# Nanobody variants against a Campylobacter barstar-domain protein

A lone tyrosine stood among the aspartates and glutamates of a largely helical site on the target, a barstar (barnase inhibitor) domain-containing protein from Campylobacter. Variants of a 119-residue nanobody were compared at this site, each built from the running best. All structures and binding outcomes were computed predictions, and none was measured.

Target sequence: MKTITLNGAKMREETAAFEYLARKFGLDPDVKNLDALYDALGEINEATQINLKNRAALSALGGYADDLIAVFTDLAEENERVKFDILS

Starting binder sequence: EVQLVESGGGLVQPGGSLRLSCAASGFTFSSYVMSWVRQAPGKGLEWIGRITKKGSTRYNPSLQSLVTISRDNSKNTLYLQMNSLRAEDTATYYCARGAYVSIYSIDYWGQGTTVTVSS

Backbone model:
């Protein structure tokens, strides 16, 4: 089981968020939007627990925050090897 | 070969409802995000929404009150239900494979079906 903890405070701006996510997941630096992120994370093939802390900090992204979180909830629903939890 | 064939278009009165279907073949339908896109005469492409493999939907905010996307993986069929149609909903409607939040990840398109909303 691989565990990746994402810090919402590191994702207060779109460019910073994708740079951070690329580092945390080992993604191609060309992953710079939600379509590319969804496709890249869809290739996860090992048991992975994804945690999000400081979810409130994502409010800096406005409505984009919900779209970003949806990538992870959809990923976990669609790939039984992936779990996603939002920490308090 | 991947094929997406839309049907169900036609003439409908303002305020009416219409359900479009898209028959998919040549790929494992249940493994793909599917979407609907439309193009009104003389206009650009407008993303309507998408449905994930497990049925989670997301819609263009300007259209979300008018449309419902569903899928039947056992029949390899994607659906678009449209209600309260207006003249501005006159367009060619396309079934598309991909497009989680935008049209840029679409890899296959259908031929389109034309919907005309007119008295």
């Amino acid at each position: 089981m691989k565990t990746i903890t994402l810090n919402g405070a590191k994702m207060r701006e779109e460019t910073a968020a994708f740079e951070y996510l690329a580092r945390k997941f080992g993604l191609d630096p060309d992953v710079k939007n939600l379509d590319a992120l969804y496709d890249a994370l869809g290739e996860i093939n090992e048991a992975t627990q994804i945690n999000l802390k400081n979810r409130a900090a994502l409010s800096a992204l406005g409505g984009y925050a919900d779209d970003l979180i949806a990538v992870f909830t959809d990923l976990a629903e669609e790939n039984e090897r992936v779990k996603f939890d939002i920490l308090s | 070969e991947v094929q997406l064939v839309e049907s169900g278009g036609g003439l409908v009165q303002p305020g009416g409802s219409l359900r479009l279907s898209c028959a998919a073949s040549g790929f494992t339908f249940s493994s793909y995000v599917m979407s609907w896109v439309r193009q009104a005469p003389g206009k650009g492409l407008e993303w309507i929404g998408r449905i994930t493999k497990k049925g989670s939907t997301r819609y263009n905010p300007s259209l979300q009150s008018l449309v419902t996307i569903s899928r039947d993986n056992s029949k390899n069929t994607l659906y678009l239900q449209m209600n309260s149609l207006r003249a501005e909903d006159t367009a060619t409607y396309y079934c598309a494979r991909g497009a989680y939040v935008s049209i840029y990840s679409i890899d296959y398109w259908g031929q389109g079906t034309t919907v005309t909303v007119s008295s």

Residues were numbered sequentially along each chain, not by an antibody scheme. In the starting model, the binder's CDR1 loop met target Tyr38, CDR2 faced the acidic Asp67, Asp74, Glu77 and Glu78, and CDR3 spanned the target surface from Asp35 to Asp74.

## 1. Tyr100Arg

In predicted binding, Tyr100Arg made the binder inferior to the running best, the starting design. The CDR3 tyrosine had rested against target Tyr38, Val71 and Asp74, hydrogen bonding to Asp74 and the backbone of Ala70 and Val71, while its own backbone bonded to target Asp35. With arginine, the binder could not be placed reliably. A positive charge apparently could not replace the ring and hydroxyl, even on an acidic surface, and tyrosine was retained.

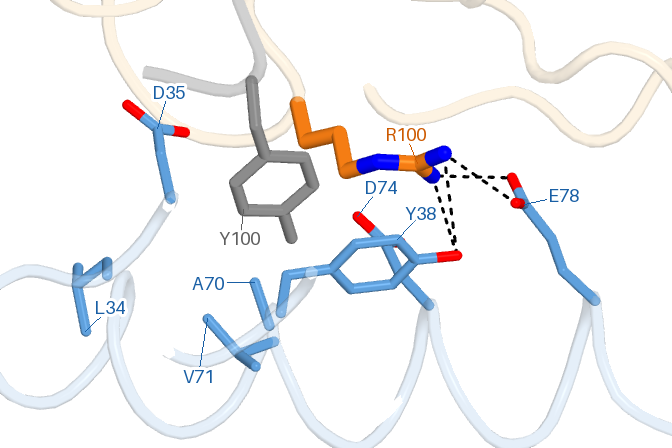
Tyr100Arg is shown with the old side chain in gray, the new one in orange, and target Leu34, Asp35, Tyr38, Ala70, Val71, Asp74 and Glu78 in blue. Throughout, dashed lines are the polar contacts of just the one model drawn; the text follows the consensus of the predictions, so the two can differ.

## 2. Ala99Gly

When Ala99Gly was examined, predicted binding was enhanced. This CDR3 position only grazed target Asp35 as either alanine or glycine, so the contacts did not explain the gain. Glycine permits more backbone conformations and may have helped the loop settle beside binder Tyr100. This design became the running best.

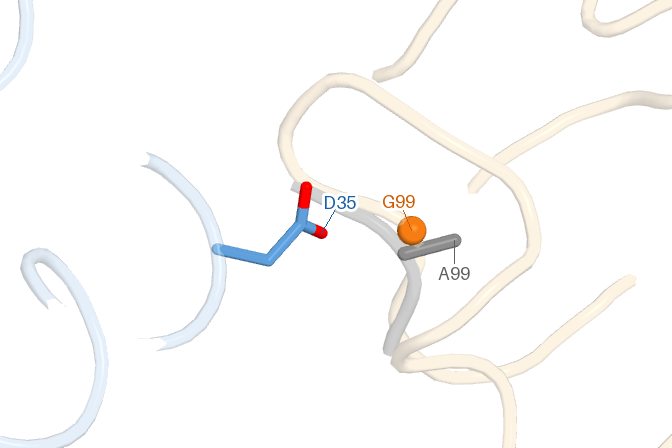
Ala99Gly is shown beside target Asp35.

## 3. Tyr100Phe

Tyr100Phe was modelled as a strongly affinity-reducing edit and was discarded. Phenylalanine kept the ring that had lain against target Tyr38 and Val71, yet no dependable binding arrangement emerged. Since only the hydroxyl was removed, its hydrogen bonds to target Asp74 and the nearby helix backbone were probably central to seating CDR3.

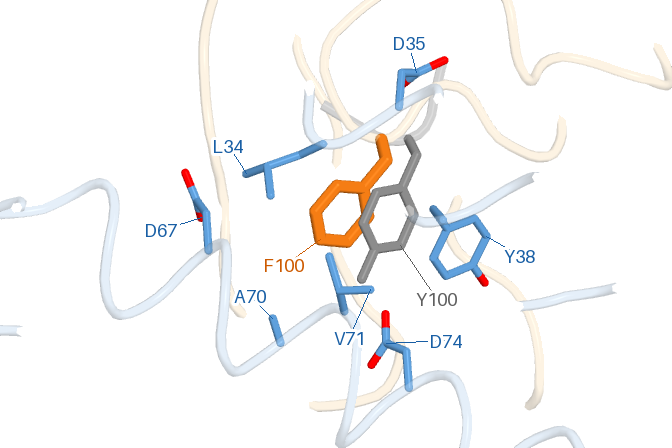
Tyr100Phe is shown with target Tyr38, Ala70, Val71 and Asp74.

## 4. Tyr100Met

Tyr100Met was predicted to make the binder far inferior to the running best. The complex became uncertain, leaving no methionine contacts to interpret. A flexible thioether side chain presumably supplied neither a flat face for target Tyr38 nor a hydrogen-bond donor for target Asp74. The edit was dropped.

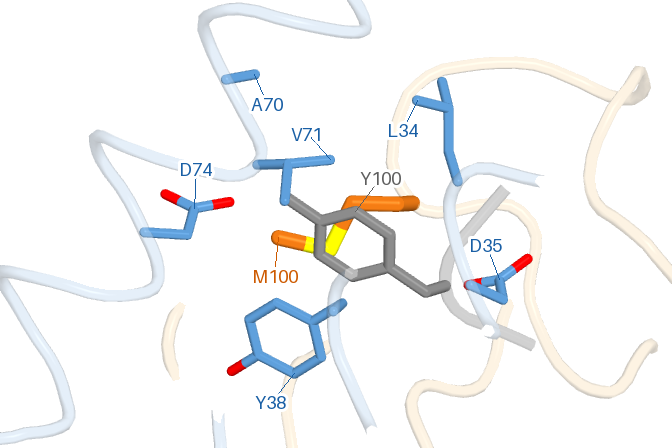
Tyr100Met is shown near target Asp35, Tyr38, Val71 and Asp74.

## 5. Ser56Asn and Tyr100Lys

Ser56Asn and Tyr100Lys were examined together, and computed binding was greatly diminished. Binder Ser56, in CDR2, and Tyr100 had both hydrogen bonded to target Asp74. Their replacements could in principle do likewise, but the design had no trustworthy orientation on the target. Losing tyrosine may have been enough to cause this, although the effects were not separated. Neither edit was kept.

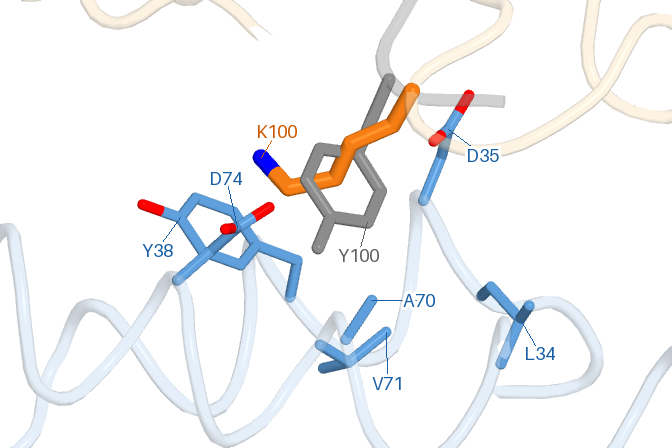
Tyr100Lys is shown with target Tyr38, Val71 and Asp74.

## 6. Val33Glu and Tyr100Gly

The pairing of Val33Glu with Tyr100Gly sharply reduced predicted affinity. Binder Val33, in CDR1, and Tyr100 had both leaned on target Tyr38, and the new design could not be docked with confidence. Glycine removed a large side chain, while glutamate brought negative charge toward an acidic site. Either could have contributed, and both were set aside.

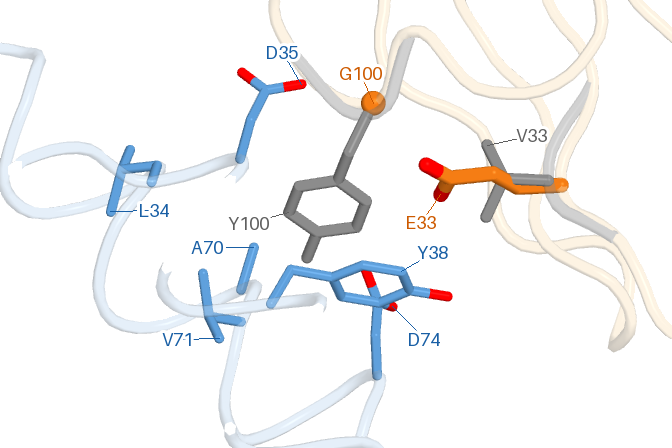
Val33Glu and Tyr100Gly are shown overlaid on the earlier design's pose, near target Asp35, Tyr38 and Asp74.

## 7. Arg58His

In modelled binding, Arg58His left the binder inferior to the running best. The CDR2 arginine had formed a salt bridge with target Asp67, whereas the histidine design's placement was uncertain. Being shorter and mostly uncharged at neutral pH, histidine probably could not maintain that pairing. Arginine stayed.

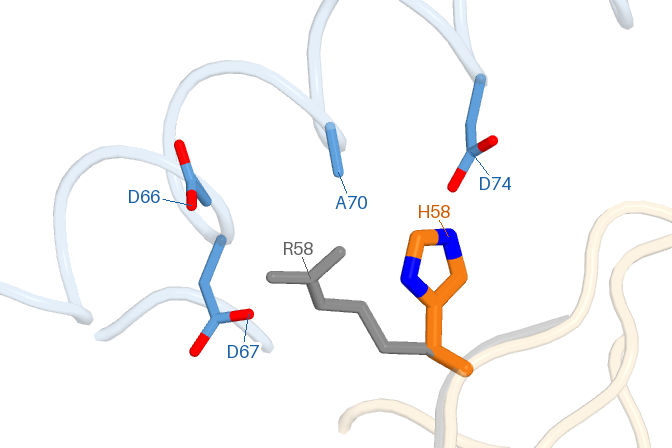
Arg58His is shown superimposed on the earlier design's pose, with target Asp66, Asp67, Ala70 and Asp74.

## 8. Tyr100Leu

With Tyr100Leu, predicted binding fell steeply and the running best stood. No reliable complex was obtained. Leucine offered nonpolar bulk for target Tyr38 and Val71, but its side chain could not reproduce tyrosine's hydrogen bonds, suggesting again that hydrophobicity alone was insufficient here.

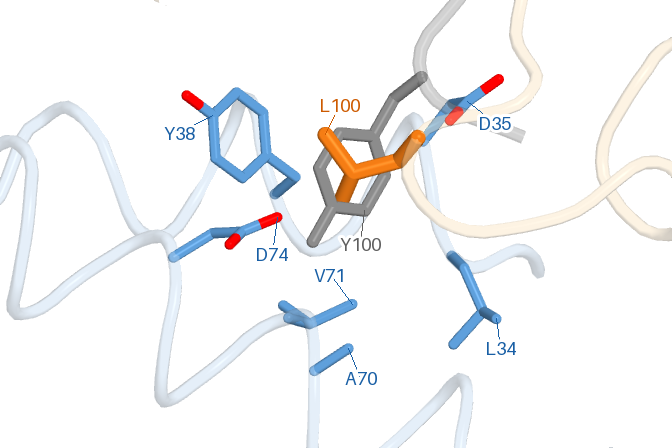
Tyr100Leu is shown among target Leu34, Tyr38, Val71 and Asp74.

## 9. Arg50Leu

Arg50Leu was computed to be a strongly affinity-reducing edit and was rejected. It removed the CDR2 salt bridge to target Asp74, and the binder's position became doubtful. A nonpolar side chain presumably left that carboxylate without a compensating charge as the two surfaces met.

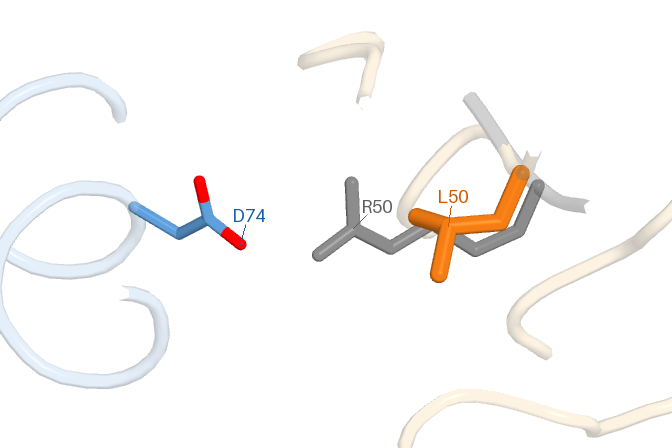
Arg50Leu is shown with target Asp74.

## 10. Arg50Asn

Arg50Asn made the binder far inferior to the running best in predicted binding and was not kept. The salt-bridge partner of target Asp74 was again removed, and the model gave no clear binding geometry. Polar asparagine thus fared much like leucine, implying that this position depended on arginine's charge, its reach or both.

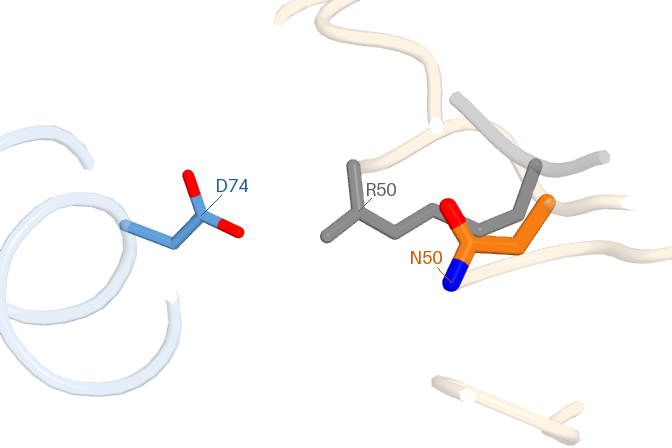
Arg50Asn is shown opposite target Asp74.

## 11. Tyr100Ile

When Tyr100Ile was examined, modelled binding was greatly diminished. The bound arrangement was too uncertain to assign new contacts. Short, branched and nonpolar, isoleucine probably could not link the nonpolar surface of target Tyr38 and Val71 to the Asp74 carboxylate as tyrosine had. The running best still carried only Ala99Gly.

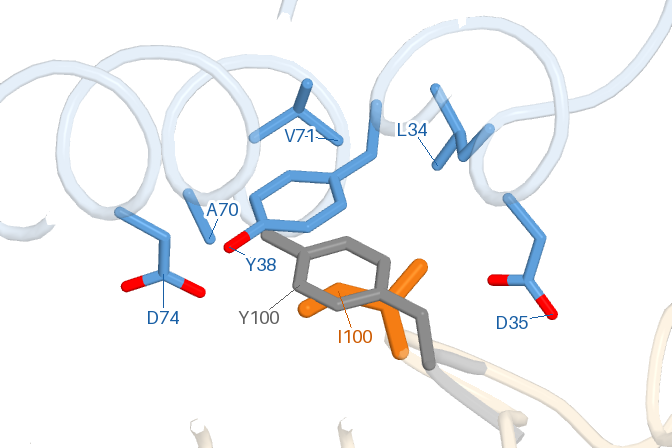
Tyr100Ile is shown near target Tyr38, Ala70, Val71 and Asp74.

## 12. Val33Ile

Val33Ile was predicted to be an affinity-enhancing edit. This CDR1 residue sat against target Tyr38 both before and after. Isoleucine preserved valine's branched, nonpolar character and added a carbon, which may have filled the space beside the ring more closely. The edit joined Ala99Gly in the running best.

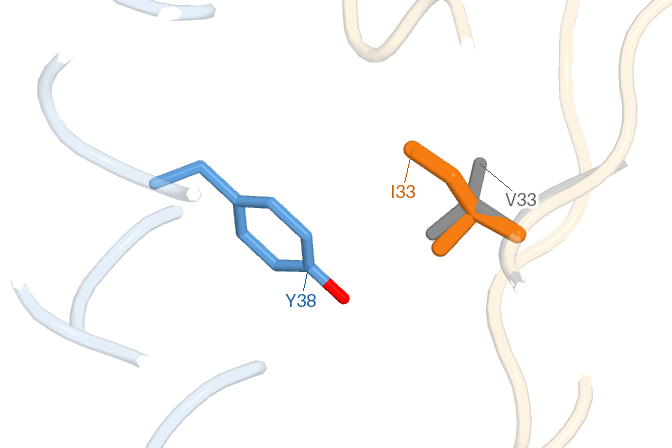
Val33Ile is shown beside target Tyr38.

## 13. Ser102Ala

In computed binding, Ser102Ala left the binder far inferior to the running best. The CDR3 serine had hydrogen bonded to target Asp35 through both backbone and side chain, whereas alanine made no lasting contact. In CDR2, binder Lys53 also lost its packing against target Glu78, as did binder Lys54 against target Glu77. The hydroxyl therefore seemed to steady the interface beyond its own loop, and serine was retained.

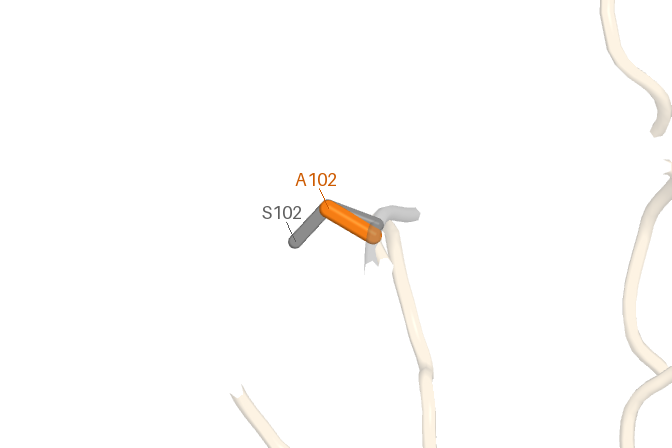
Ser102Ala is shown with the old binder overlaid on the new pose and no target residue close enough to draw.

## 14. Tyr100Trp

Tyr100Trp was examined next, and predicted binding dropped sharply. In the running best, the tyrosine lay against target Asp35 as well as Tyr38, Val71 and Asp74. Tryptophan yielded no credible placement despite being both aromatic and a hydrogen-bond donor. Its larger ring and differently positioned donor presumably did not match the site, and the edit was discarded.

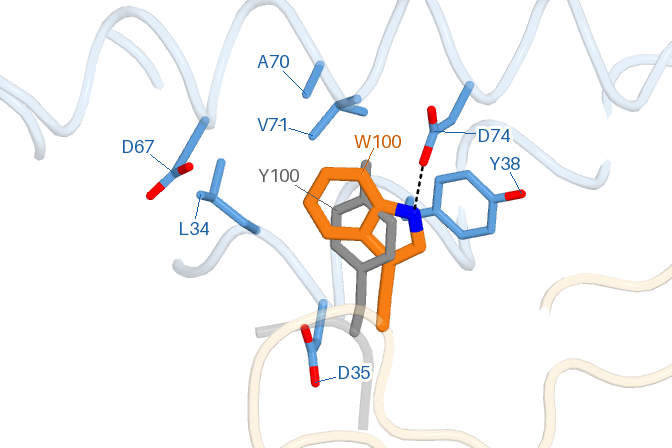
Tyr100Trp is shown with target Asp35, Tyr38, Val71 and Asp74.

## 15. Arg50Asn and Tyr104Met

Together, Arg50Asn and Tyr104Met greatly reduced modelled affinity, and neither was carried forward. Binder Asn50 had no persistent contact in place of the salt bridge to target Asp74. In CDR3, Tyr104 had touched target Asn33, a loop residue, and Asp35, but methionine kept only Asn33.

Other CDR2 contacts shifted. Binder Ser56 switched its hydrogen bond from target Asp74 to Glu77, and binder Lys54 stopped packing against Glu77. Target Glu78 gained packing from binder Thr52 and a hydrogen bond from the Lys53 backbone. Because Arg50Asn alone had already caused a large predicted loss, the cost of Tyr104Met remained unknown.

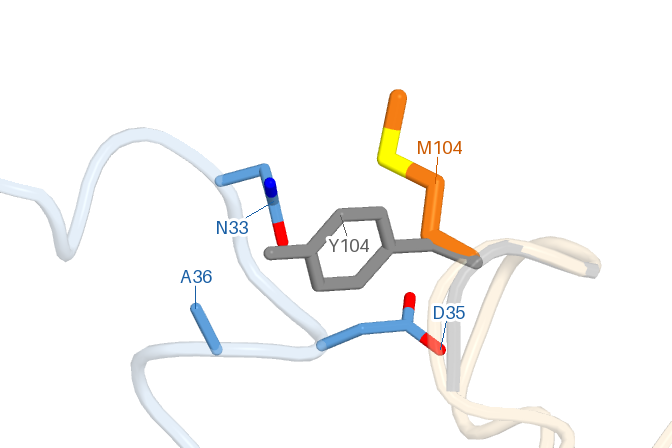
Tyr104Met is shown with target Asn33, Asp35 and Ala36.

## 16. Lys53Tyr

Lys53Tyr made the binder far inferior to the running best in expected binding. The new CDR2 tyrosine preserved the packing against target Glu78 and added a hydrogen bond to its backbone. Binder Arg58 gained packing against target Asp67, while binder Lys54 lost it against target Glu77. These contacts did not readily explain so large a decline, though removing a positive charge near the glutamates may have weakened electrostatic attraction. Lysine was kept.

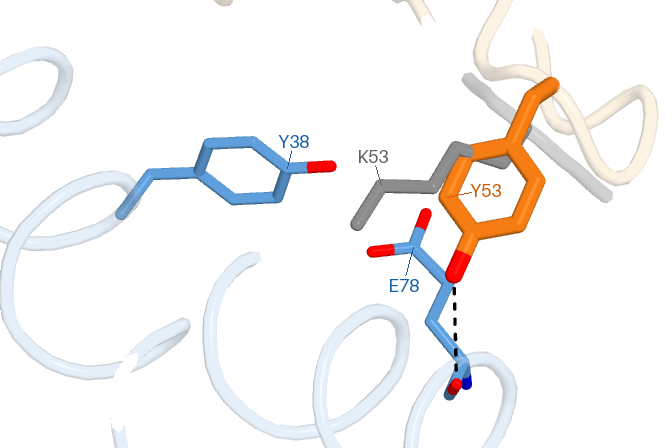
Lys53Tyr is shown with target Tyr38 and Glu78.

## 17. Thr52Leu and Val101Ser

When Thr52Leu and Val101Ser were examined together, predicted binding was enhanced. In CDR2, threonine had only brushed target Asp74 and Glu78, whereas the longer leucine packed against both. In CDR3, serine gave up valine's contact with target Leu34, kept the backbone hydrogen bond to target Asp35 and bonded to it through its hydroxyl too.

The backbones of binder Lys53 and Lys54 gained hydrogen bonds to target Glu78. Meanwhile, the binder lost Lys54's packing against target Glu77, Ser56's bond to target Asp74 and Tyr100's bond to the target Val71 backbone. Closer packing, an added donor for Asp35 or both may have outweighed these losses, but neither edit was tested alone. Both entered the running best.

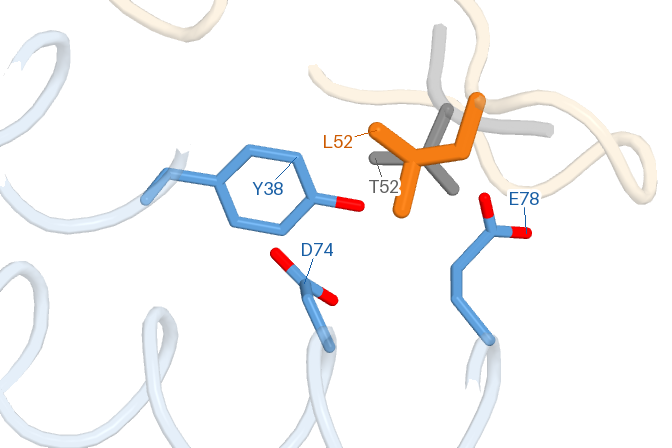
Thr52Leu is shown with target Tyr38, Asp74 and Glu78.

## 18. Ser102Lys and Ser105Lys

Ser102Lys combined with Ser105Lys was predicted to be strongly affinity-reducing. Both CDR3 serines had hydrogen bonded to target Asp35, with Ser105 also nestling against it. Neither lysine engaged the target consistently, although binder Tyr100 gained contact with target Leu34. Long charged side chains seemed unable to reproduce the close fit of the hydroxyls. Their individual effects were unresolved, and the pair was dropped.

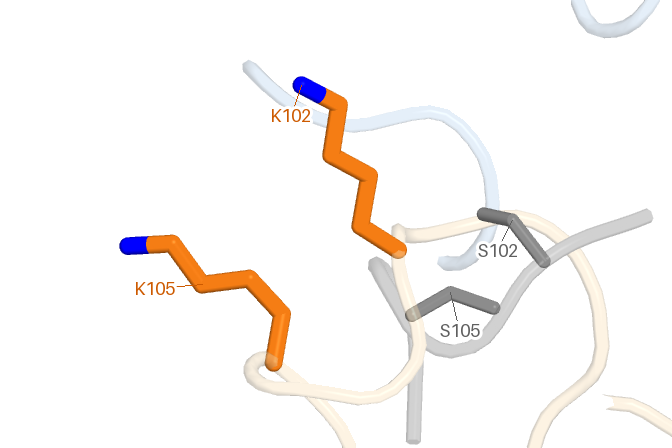
Ser102Lys and Ser105Lys are shown with the old binder superimposed on the new pose and no target residue near enough to draw.

## The best design and the preferences of the site

Design 17 was the best overall, carrying Val33Ile, Thr52Leu, Ala99Gly and Val101Ser. Its predicted binding was far better than that of the starting design, and its interface was modelled with confidence.

Final binder sequence: EVQLVESGGGLVQPGGSLRLSCAASGFTFSSYIMSWVRQAPGKGLEWIGRILKKGSTRYNPSLQSLVTISRDNSKNTLYLQMNSLRAEDTATYYCARGGYSSIYSIDYWGQGTTVTVSS

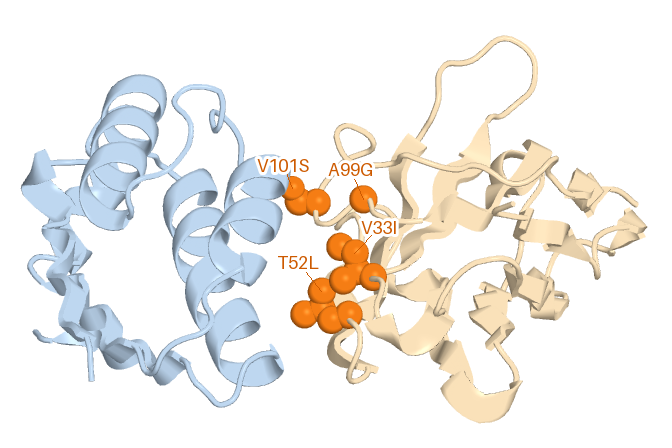
The whole final complex is shown with the target in pale blue, the binder in pale orange and the side chains that differ from the start as orange spheres.

The predictions favored an interface centered on binder Tyr100, with its ring against target Tyr38 and Val71 and its hydroxyl bonded to Asp74. Every replacement tried, whether aromatic, aliphatic or basic, gave a lower-ranked design. Around target Asp35, they favored small hydrogen-bond donors, most clearly binder Ser102, with Ser101 and Ser105 supported only by paired edits. In CDR2 they favored positive residues: Arg50 for target Asp74, Arg58 for target Asp67 and Lys53 beside target Glu78.

The predicted gains came from modest edits around this core: isoleucine at binder position 33 against target Tyr38, glycine at binder position 99, and leucine at 52 together with serine at 101. The predictions argued against replacing binder Tyr100, removing the Ser102 hydroxyl, neutralizing the tested CDR2 charges, or putting lysines where small polar side chains already fitted the acidic surface.